The binder covers a largely helical, hydrophobic surface of a PNPLA domain-containing protein from Anaerolineaceae, along with neighboring strands and loops. It is a 66-residue minibinder that meets this surface with two helices joined by a loop.

Target sequence: MPDVAVALGGGGIKGLAHIGVLRGLEKQGLTIKAIAGTSAGGIIGAVAAKGISMEDIENRVIHLDQNEFFKLSFSKTPALLDFSGFANVLVEMLGDSSFEELPIPFACTAVDMNAYQEVIISKGKVLDAVLATIAIPGVFPPKEMGDCLLVDGGVLDPVPVSVVRWLAPTLPVIAVVLSPTPEGWAHVPSPGLESVASLPKPIAETFSKLKIAQAMTIYTNSMDISARMLTELRLQIDKPEVVIRPKVDKYNILDNVDAAEMIQLGEDAVLENREEIFKALNWPQAISRYFRKVEQPARLVGSEEHEGEDWTNDGS

Starting binder: SKEVRIIIKYAKRQLKFNMKLYEEYKKAVDSGDSDDSLIFFKDLVGMFIPELKKELRILEKLEKKS

Computed backbone of the complex, before any changes:
């Protein structure tokens, strides 16, 4: 059975589509040998890396009351979901697992606010890593981890292609992207510039005391647009062998969603890319991957840290 | 390559927006009534700008090569 590495992008409630993508890849006779995840992709990636079947994950998710789970009663913060129900299910599935116990190599991304750089979380307690990668600025508190103050990896690495390539240097990388394609960007409003221009003057006084909530809203609105741009830019540079884009664009993250439908959209996207997937497995491409140089893309961290270099994955 | 040119165009636009946003946050912080939240958001935007600049330079080089 051919082996693949998977990079799971962020996308809030749209992350349910990752369950369908992973199930779809398995139904195509592929073995997932490495996973990297950012934000929602980190949650799903961690549960999958623990070896829990996609069917079991789906069954646990589809039986939740959607009014408790990903249904947003949208506040003035970014449209991140009420994670209480979903987080509890995923926390229960992860238990007290450590990275060393995972049958599938896994890492997730975060950004260290103390060093101003991306980090790779690949050791320690898996739950701590998930809490770090989902720590969206303005929505959830940053996660302290050793000497790091961690926020959501989507700030710098929304779809962690380079991370999973480092985990599995000789495998084809399948990137799962939940953000809109560039084709539609010409029609996307840019609320950031107009939002800043419409602030009461002087803007400095507005930000300093009475308008912190507005400043948070401006940042969180612009973060989504910035992440879309960074995603497409990085995809052109990192060039995963396959890009899978579940057709989730018509869903607003504020919408009530049918979990089974979202999962099905993920599986459908695998079928749409079947030819590209099997082209990436052909012998010329397989051989070429043995000659590519793959460097560690960021610093390794974890909640039960070991010193230094013990965690490099440079055995290719 | 038409797609790559579109990506470059909108990435440059987003870079300009983030640079302006950073300056507005910086003005607020420098006015002496800085809240830790404002500093936090200034730093987030401040670290994003050089990363976007770096990736944009790489892609422009690749586009010229192709």

All structures and binding effects here are computed predictions, not experimental findings. Each step modifies the incumbent, the best design so far. Residues numbered above 66 belong to the target; the others named here belong to the binder.

## Step 1: position 21

With leucine 21 changed to phenylalanine, predicted affinity moves sharply downward. Leu21, on the first helix, rests against target Ile218, whereas the variant has no reliable placement on the target. The aromatic ring may be too bulky for the space. The starting design remains the incumbent.

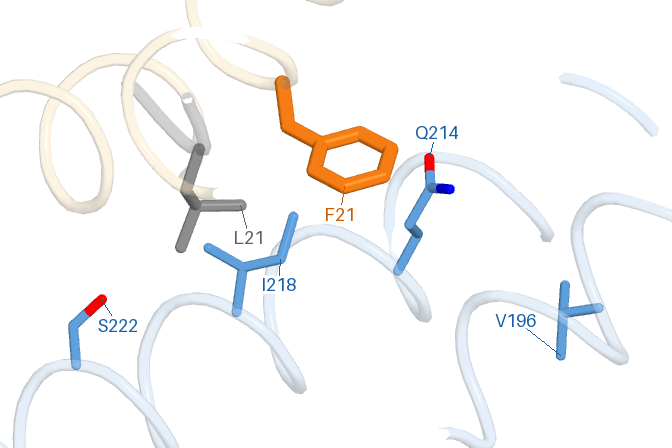
Leucine 21 to phenylalanine, with the old side chain gray, the new one orange, and target Val196, Gln214, Ile218 and Ser222 blue. Throughout, dashed lines are the polar contacts of just the one model drawn; the text follows the consensus of the predictions, so the two can differ.

## Step 2: position 58

Isoleucine 58 to methionine is predicted to be very unfavorable for binding. Both side chains reach target Ile237 from the second helix, so the contacts do not explain the loss. The substitution is dropped.

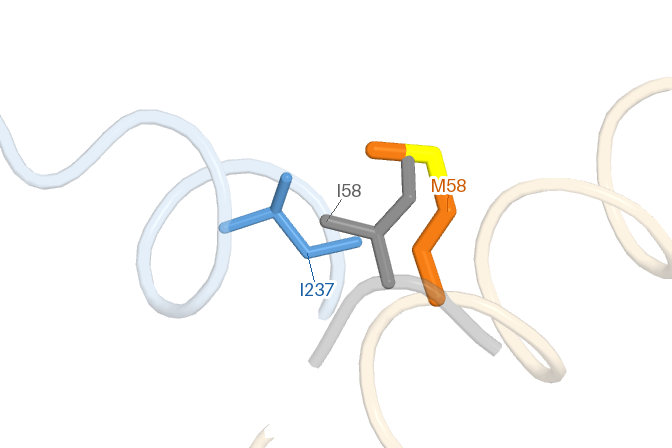
Isoleucine 58 to methionine beside target Ile237.

## Step 3: positions 27, 52 and 55

The variant combining lysine 27 to isoleucine, leucine 52 to tyrosine and glutamate 55 to methionine has a far looser modelled grip. In the incumbent, Lys27 grazes target Ala204, Leu52 grazes Leu233, and Glu55 lies against Leu233, Arg234 and Ile237. The variant's pose is uncertain, and no single substitution can be blamed. None is kept.

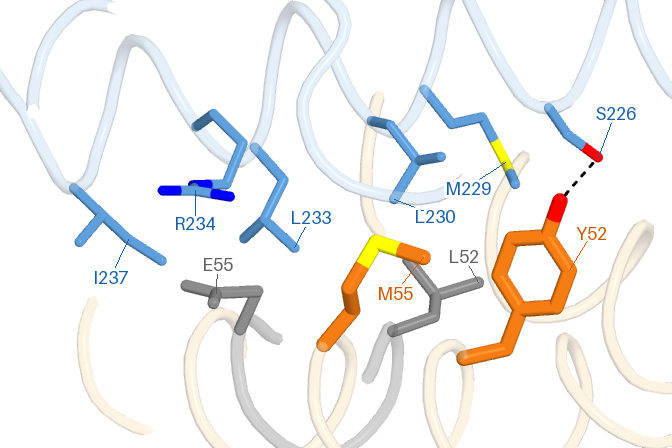
Glutamate 55 to methionine and leucine 52 to tyrosine near target Leu230, Leu233, Arg234 and Ile237.

## Step 4: position 17

After phenylalanine 17 to tryptophan, computed binding is much weaker. Phe17, on the first helix, touches target Gly192, Val196 and Ser222; tryptophan retains only Ser222, although binder Ser37 picks up target Ile212 elsewhere. The larger ring seems unable to sit in the same place, and Phe17 stays.

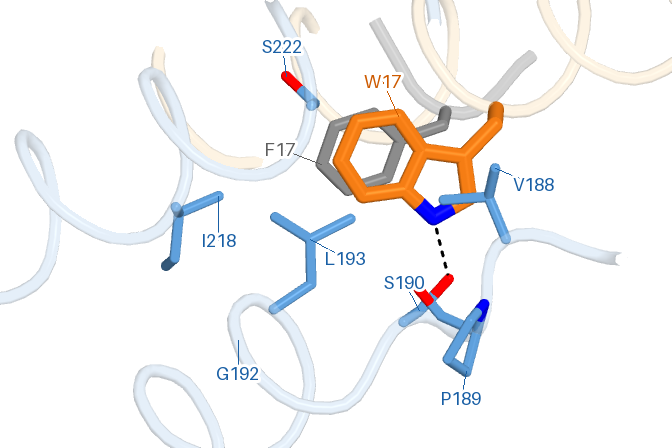
Phenylalanine 17 to tryptophan among target Gly192, Leu193, Ile218 and Ser222.

## Step 5: positions 17, 25 and 48

Phenylalanine 17 to leucine, tyrosine 25 to phenylalanine and phenylalanine 48 to valine are together expected to make a far looser binder than the incumbent. Leu17 moves to target Pro191 and Ile218. Phe25, lacking the hydroxyl, loses the hydrogen bond to the Ala215 backbone. Val48 gives up Ser226 and Leu230 and only brushes Val155 and Tyr219. The whole binder shifts, obscuring individual effects, and the set is discarded.

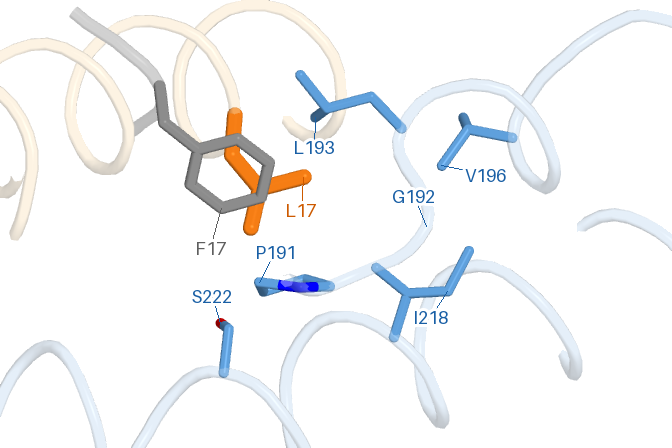
Phenylalanine 17 to leucine near target Pro191, Gly192, Val196, Ile218 and Ser222.

## Step 6: positions 3, 14 and 52

After glutamate 3 to aspartate, glutamine 14 to serine and leucine 52 to alanine, predicted binding is far worse than the incumbent's. No dependable complex emerges. Gln14 normally lies across target Ile225, Ser226 and Met229 and hydrogen-bonds to Ser226. Serine may be too short for this, but Glu3, near target Glu232, and Leu52, near Leu233, shorten too. The incumbent stands.

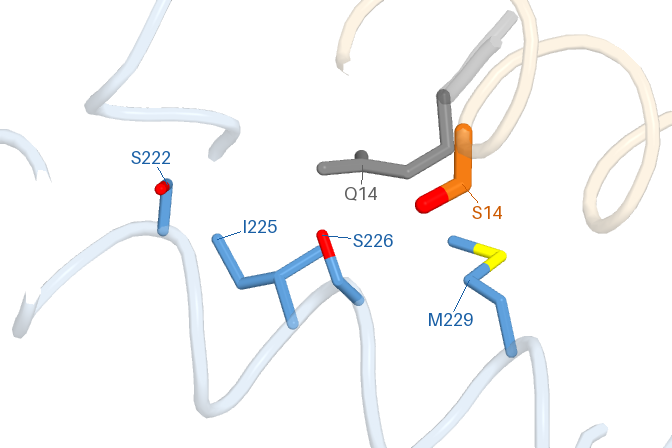
Glutamine 14 to serine, overlaid on the earlier design's pose, with target Ser222, Ile225, Ser226 and Met229.

## Step 7: position 11

Under alanine 11 to serine, modelled affinity moves downward. Ala11 lightly touches target Met229 and Leu233. Serine settles against Leu233, and binder Gln14 and Asn18 gain hydrogen bonds to target Ser222. The cost of burying a hydroxyl beside nonpolar side chains may outweigh those gains. Ala11 stays.

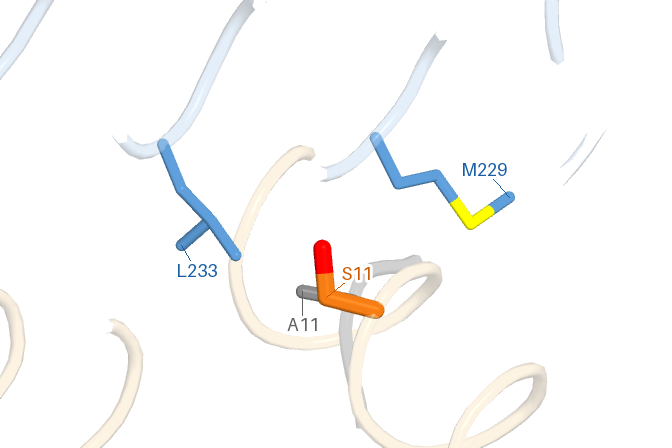
Alanine 11 to serine facing target Met229 and Leu233.

## Step 8: positions 10, 17 and 48

Tyrosine 10 to glutamine, phenylalanine 17 to glutamine and phenylalanine 48 to valine are jointly predicted to be unfavorable for binding. Gln10 keeps target Trp185 but loses Met229, Gln17 finds no lasting partner, and Val48 trades Ser226 and Leu230 for Met223. Lost aromatic packing on the first helix is a plausible cause, though it is not isolated. All three are dropped.

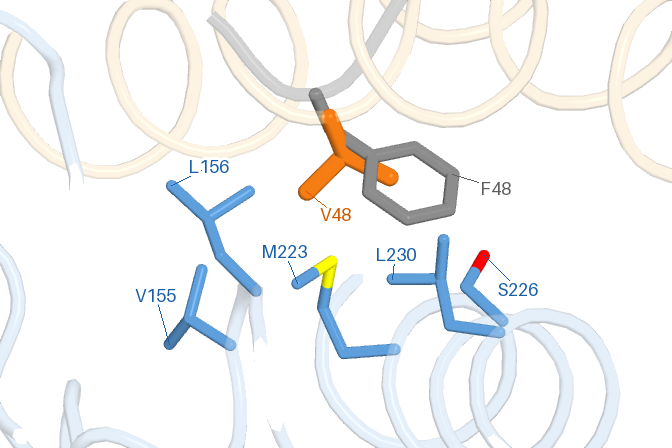
Phenylalanine 48 to valine near target Met223, Ser226 and Leu230.

## Step 9: position 25

The tyrosine 25 to histidine variant's computed grip is far looser than before. Tyr25 sits against target Phe207 and Ala215 and hydrogen-bonds to the Ala215 backbone; with histidine, the binder cannot be placed with confidence. The shorter, more polar ring probably matches neither the reach nor the packing. Tyr25 is retained.

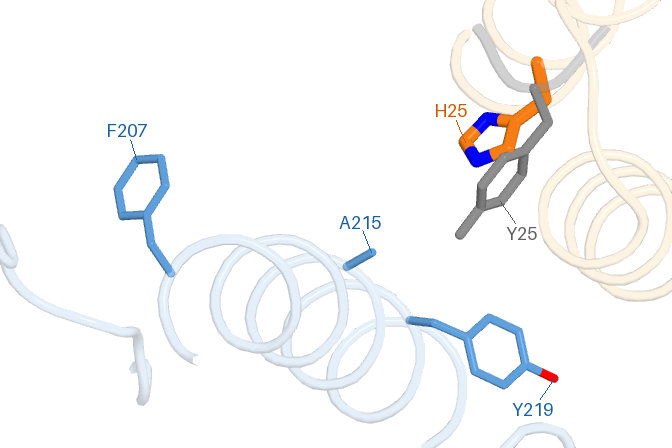
Tyrosine 25 to histidine with target Phe207, Ala215 and Tyr219.

## Step 10: position 58

After isoleucine 58 to lysine, predicted binding is stronger. Lysine keeps the contact with target Ile237, while binder Glu3 gains Pro182 and Glu55 gains Leu230. Lysine can pack with its stem and leave its charge in water, but methionine also reaches Ile237 and fares badly, so that contact does not explain the gain. The Lys58 variant becomes the incumbent.

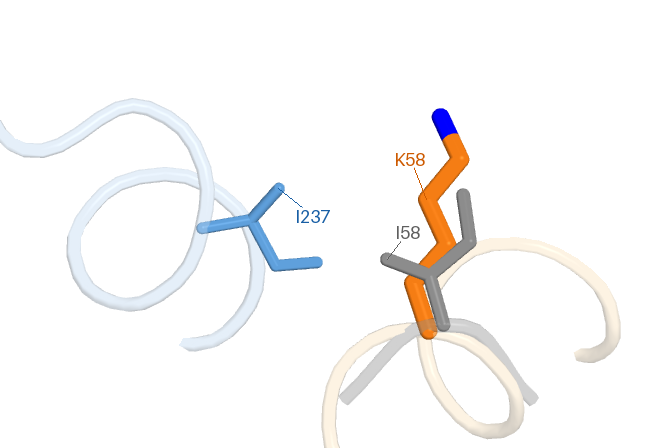
Isoleucine 58 to lysine beside target Ile237.

## Step 11: positions 33, 37 and 38

Aspartate 33 to leucine, serine 37 to threonine and leucine 38 to asparagine are expected to make a looser binder. Loop position 33 has no stable partner either way, and Thr37 preserves serine's contact with target Ile212. Asn38 loses leucine's contact with Ile212 and merely skims Ala215. That hydrophobic loss may matter, although it is not tested alone. The set is dropped.

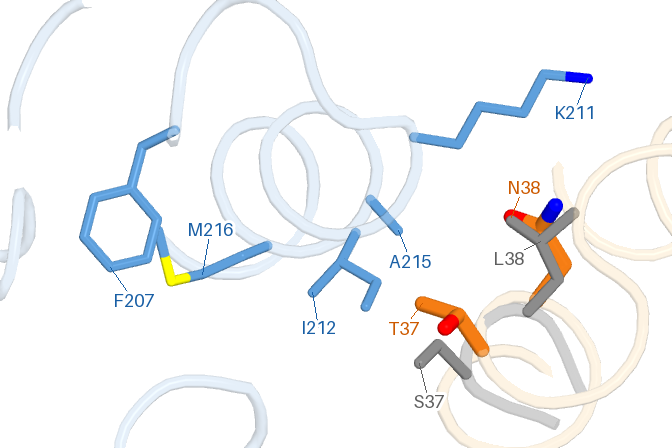
Serine 37 to threonine and leucine 38 to asparagine near target Phe207, Ile212 and Ala215.

## Step 12: positions 20, 48 and 55

After lysine 20 to asparagine, phenylalanine 48 to valine and glutamate 55 to leucine, modelled binding is better than the incumbent's. Asn20 lets go of target Val196, and Val48 exchanges Ser226 and Leu230 for Met223. Leu55 loses Leu230 but keeps Leu233, Arg234 and Ile237, a mostly nonpolar patch that plausibly suits leucine.

Elsewhere, binder Ala11 gains target Met229, Gln14 adds hydrogen bonds to the side chain and backbone of Ser222, and Leu59 loses Leu233. No substitution earns individual credit; Val48 also appears in two losing combinations. All three enter the incumbent.

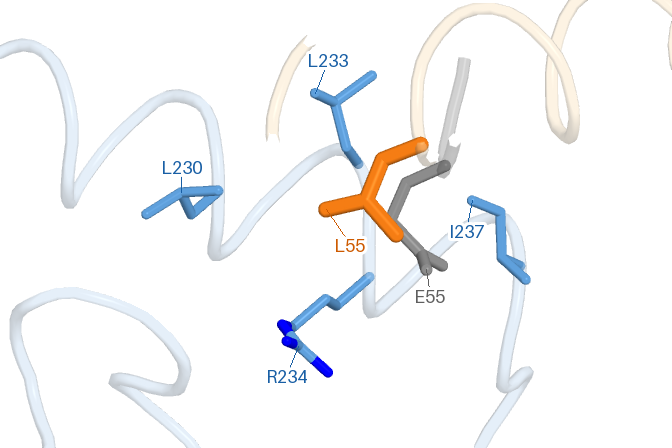
Glutamate 55 to leucine with target Leu230, Leu233, Arg234 and Ile237.

## Step 13: position 24

Under glutamate 24 to tryptophan, predicted affinity hardly moves. Glu24 touches target Ile203, Ala204 and Phe207 and hydrogen-bonds to the Ala204 backbone. Tryptophan spreads over Val196, Leu199, Pro200, Phe207 and Ala215 and bonds to the Pro200 backbone instead. Meanwhile binder Tyr25 loses Phe207 and a hydrogen bond to the Tyr219 backbone, so gains and losses may cancel. Glu24 stays.

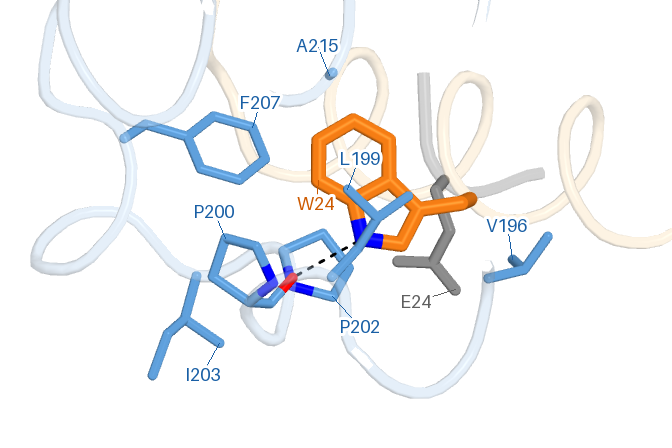
Glutamate 24 to tryptophan among target Val196, Leu199, Pro200, Ile203 and Phe207.

## Step 14: position 62

Leucine 62 to isoleucine is computed to be roughly neutral for binding. Both isomers meet target Ile237 from late in the second helix, which suggests that their different branching matters little here. The incumbent keeps Leu62.

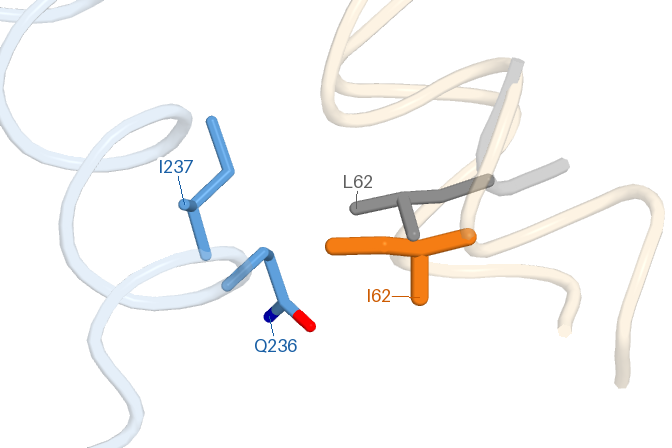
Leucine 62 to isoleucine beside target Gln236 and Ile237.

## Step 15: positions 7, 13 and 21

With isoleucine 7 to arginine, arginine 13 to glutamate and leucine 21 to phenylalanine, the predicted grip is far looser. In the incumbent, Ile7 nestles among target Pro182, Glu232, Leu233 and Gln236, Arg13 lies just within reach of Glu194, and Leu21 meets Phe207 and Ile218. The variant has no trustworthy pose. Phe21 alone is damaging in step 1 and could suffice, though crowding at position 7 or charge repulsion at 13 may contribute. None is kept.

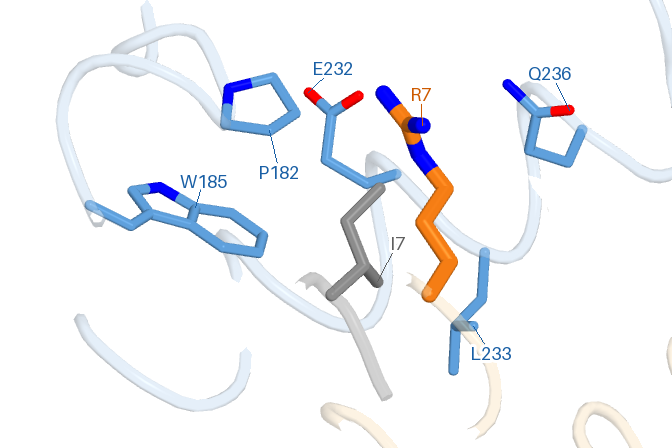
Isoleucine 7 to arginine near target Pro182, Glu232, Leu233 and Gln236.

## Step 16: positions 3, 13 and 55

After glutamate 3 to asparagine, arginine 13 to isoleucine and leucine 55 to isoleucine, modelled binding is much weaker. Glu3 touches target Pro182 near the like-charged Glu232, Arg13 is peripheral, and Leu55 covers Leu233, Arg234 and Ile237. Beta-branched isoleucines may suit these helices less well, but without a reliable pose the cause stays open. The incumbent is unchanged.

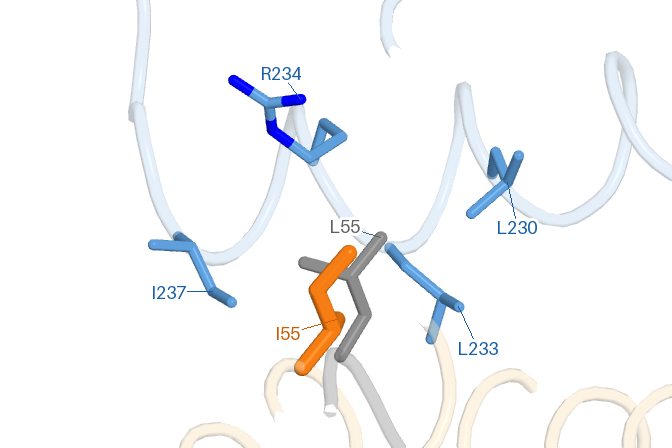
Leucine 55 to isoleucine with target Leu230, Leu233, Arg234 and Ile237.

## Step 17: position 33

Aspartate 33 to lysine is expected to leave the binder about as tight as the incumbent. From the loop, Asp33 only grazes target Ser208 and Lys209, and lysine makes no persistent contact. Binder Tyr25 loses its bond to the Tyr219 backbone without evident cost. Charge here seems to matter little, and Asp33 stays.

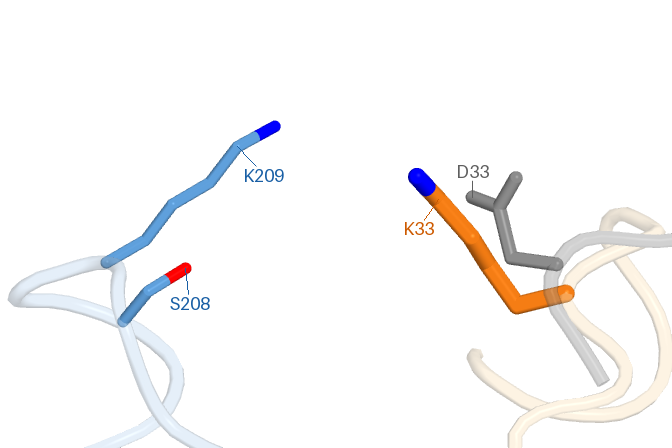
Aspartate 33 to lysine near target Ser208 and Lys209.

## What the target wants

The best design is the incumbent from step 12, carrying Asn20, Val48, Leu55 and Lys58. It is predicted to bind far better than the start, with a confidently modelled interface.

Final binder: SKEVRIIIKYAKRQLKFNMNLYEEYKKAVDSGDSDDSLIFFKDLVGMVIPELKKLLRKLEKLEKKS

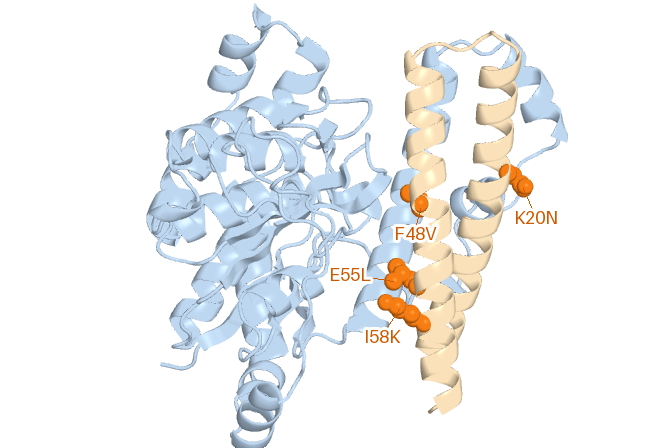
The whole final complex, with the target pale blue, the binder pale orange, and side chains that differ from the start as orange spheres.

On the binder's first helix, the predictions favor closely fitted hydrophobic side chains around a polar center. Ile7, Tyr10 and a small, nonpolar Ala11 cover target Trp185, Met229 and Leu233, while the amides of Gln14 and Asn18 hydrogen-bond to Ser222 and Ser226. Single substitutions most strongly support phenylalanine at 17, leucine at 21 and tyrosine at 25, facing target Val196, Phe207, Ala215 and Ile218.

On the second helix, nonpolar Phe40, Phe41, Leu44 and Met47 cover the region around target Met113, Pro137 and Tyr219, though no step tests them. Leucine at 38 faces Ile212. Valine at 48 and leucine at 55 are favored as a set with Asn20, and lysine is favored at 58. Positions 24, 33 and 62 tolerate the single substitutions tried.

The predictions argue against larger rings at 17 or 21, serine at 11, histidine at 25 and methionine at 58. Less directly, they also caution against combinations that shorten Gln14 or put polar side chains at 7, 10, 17 or 38.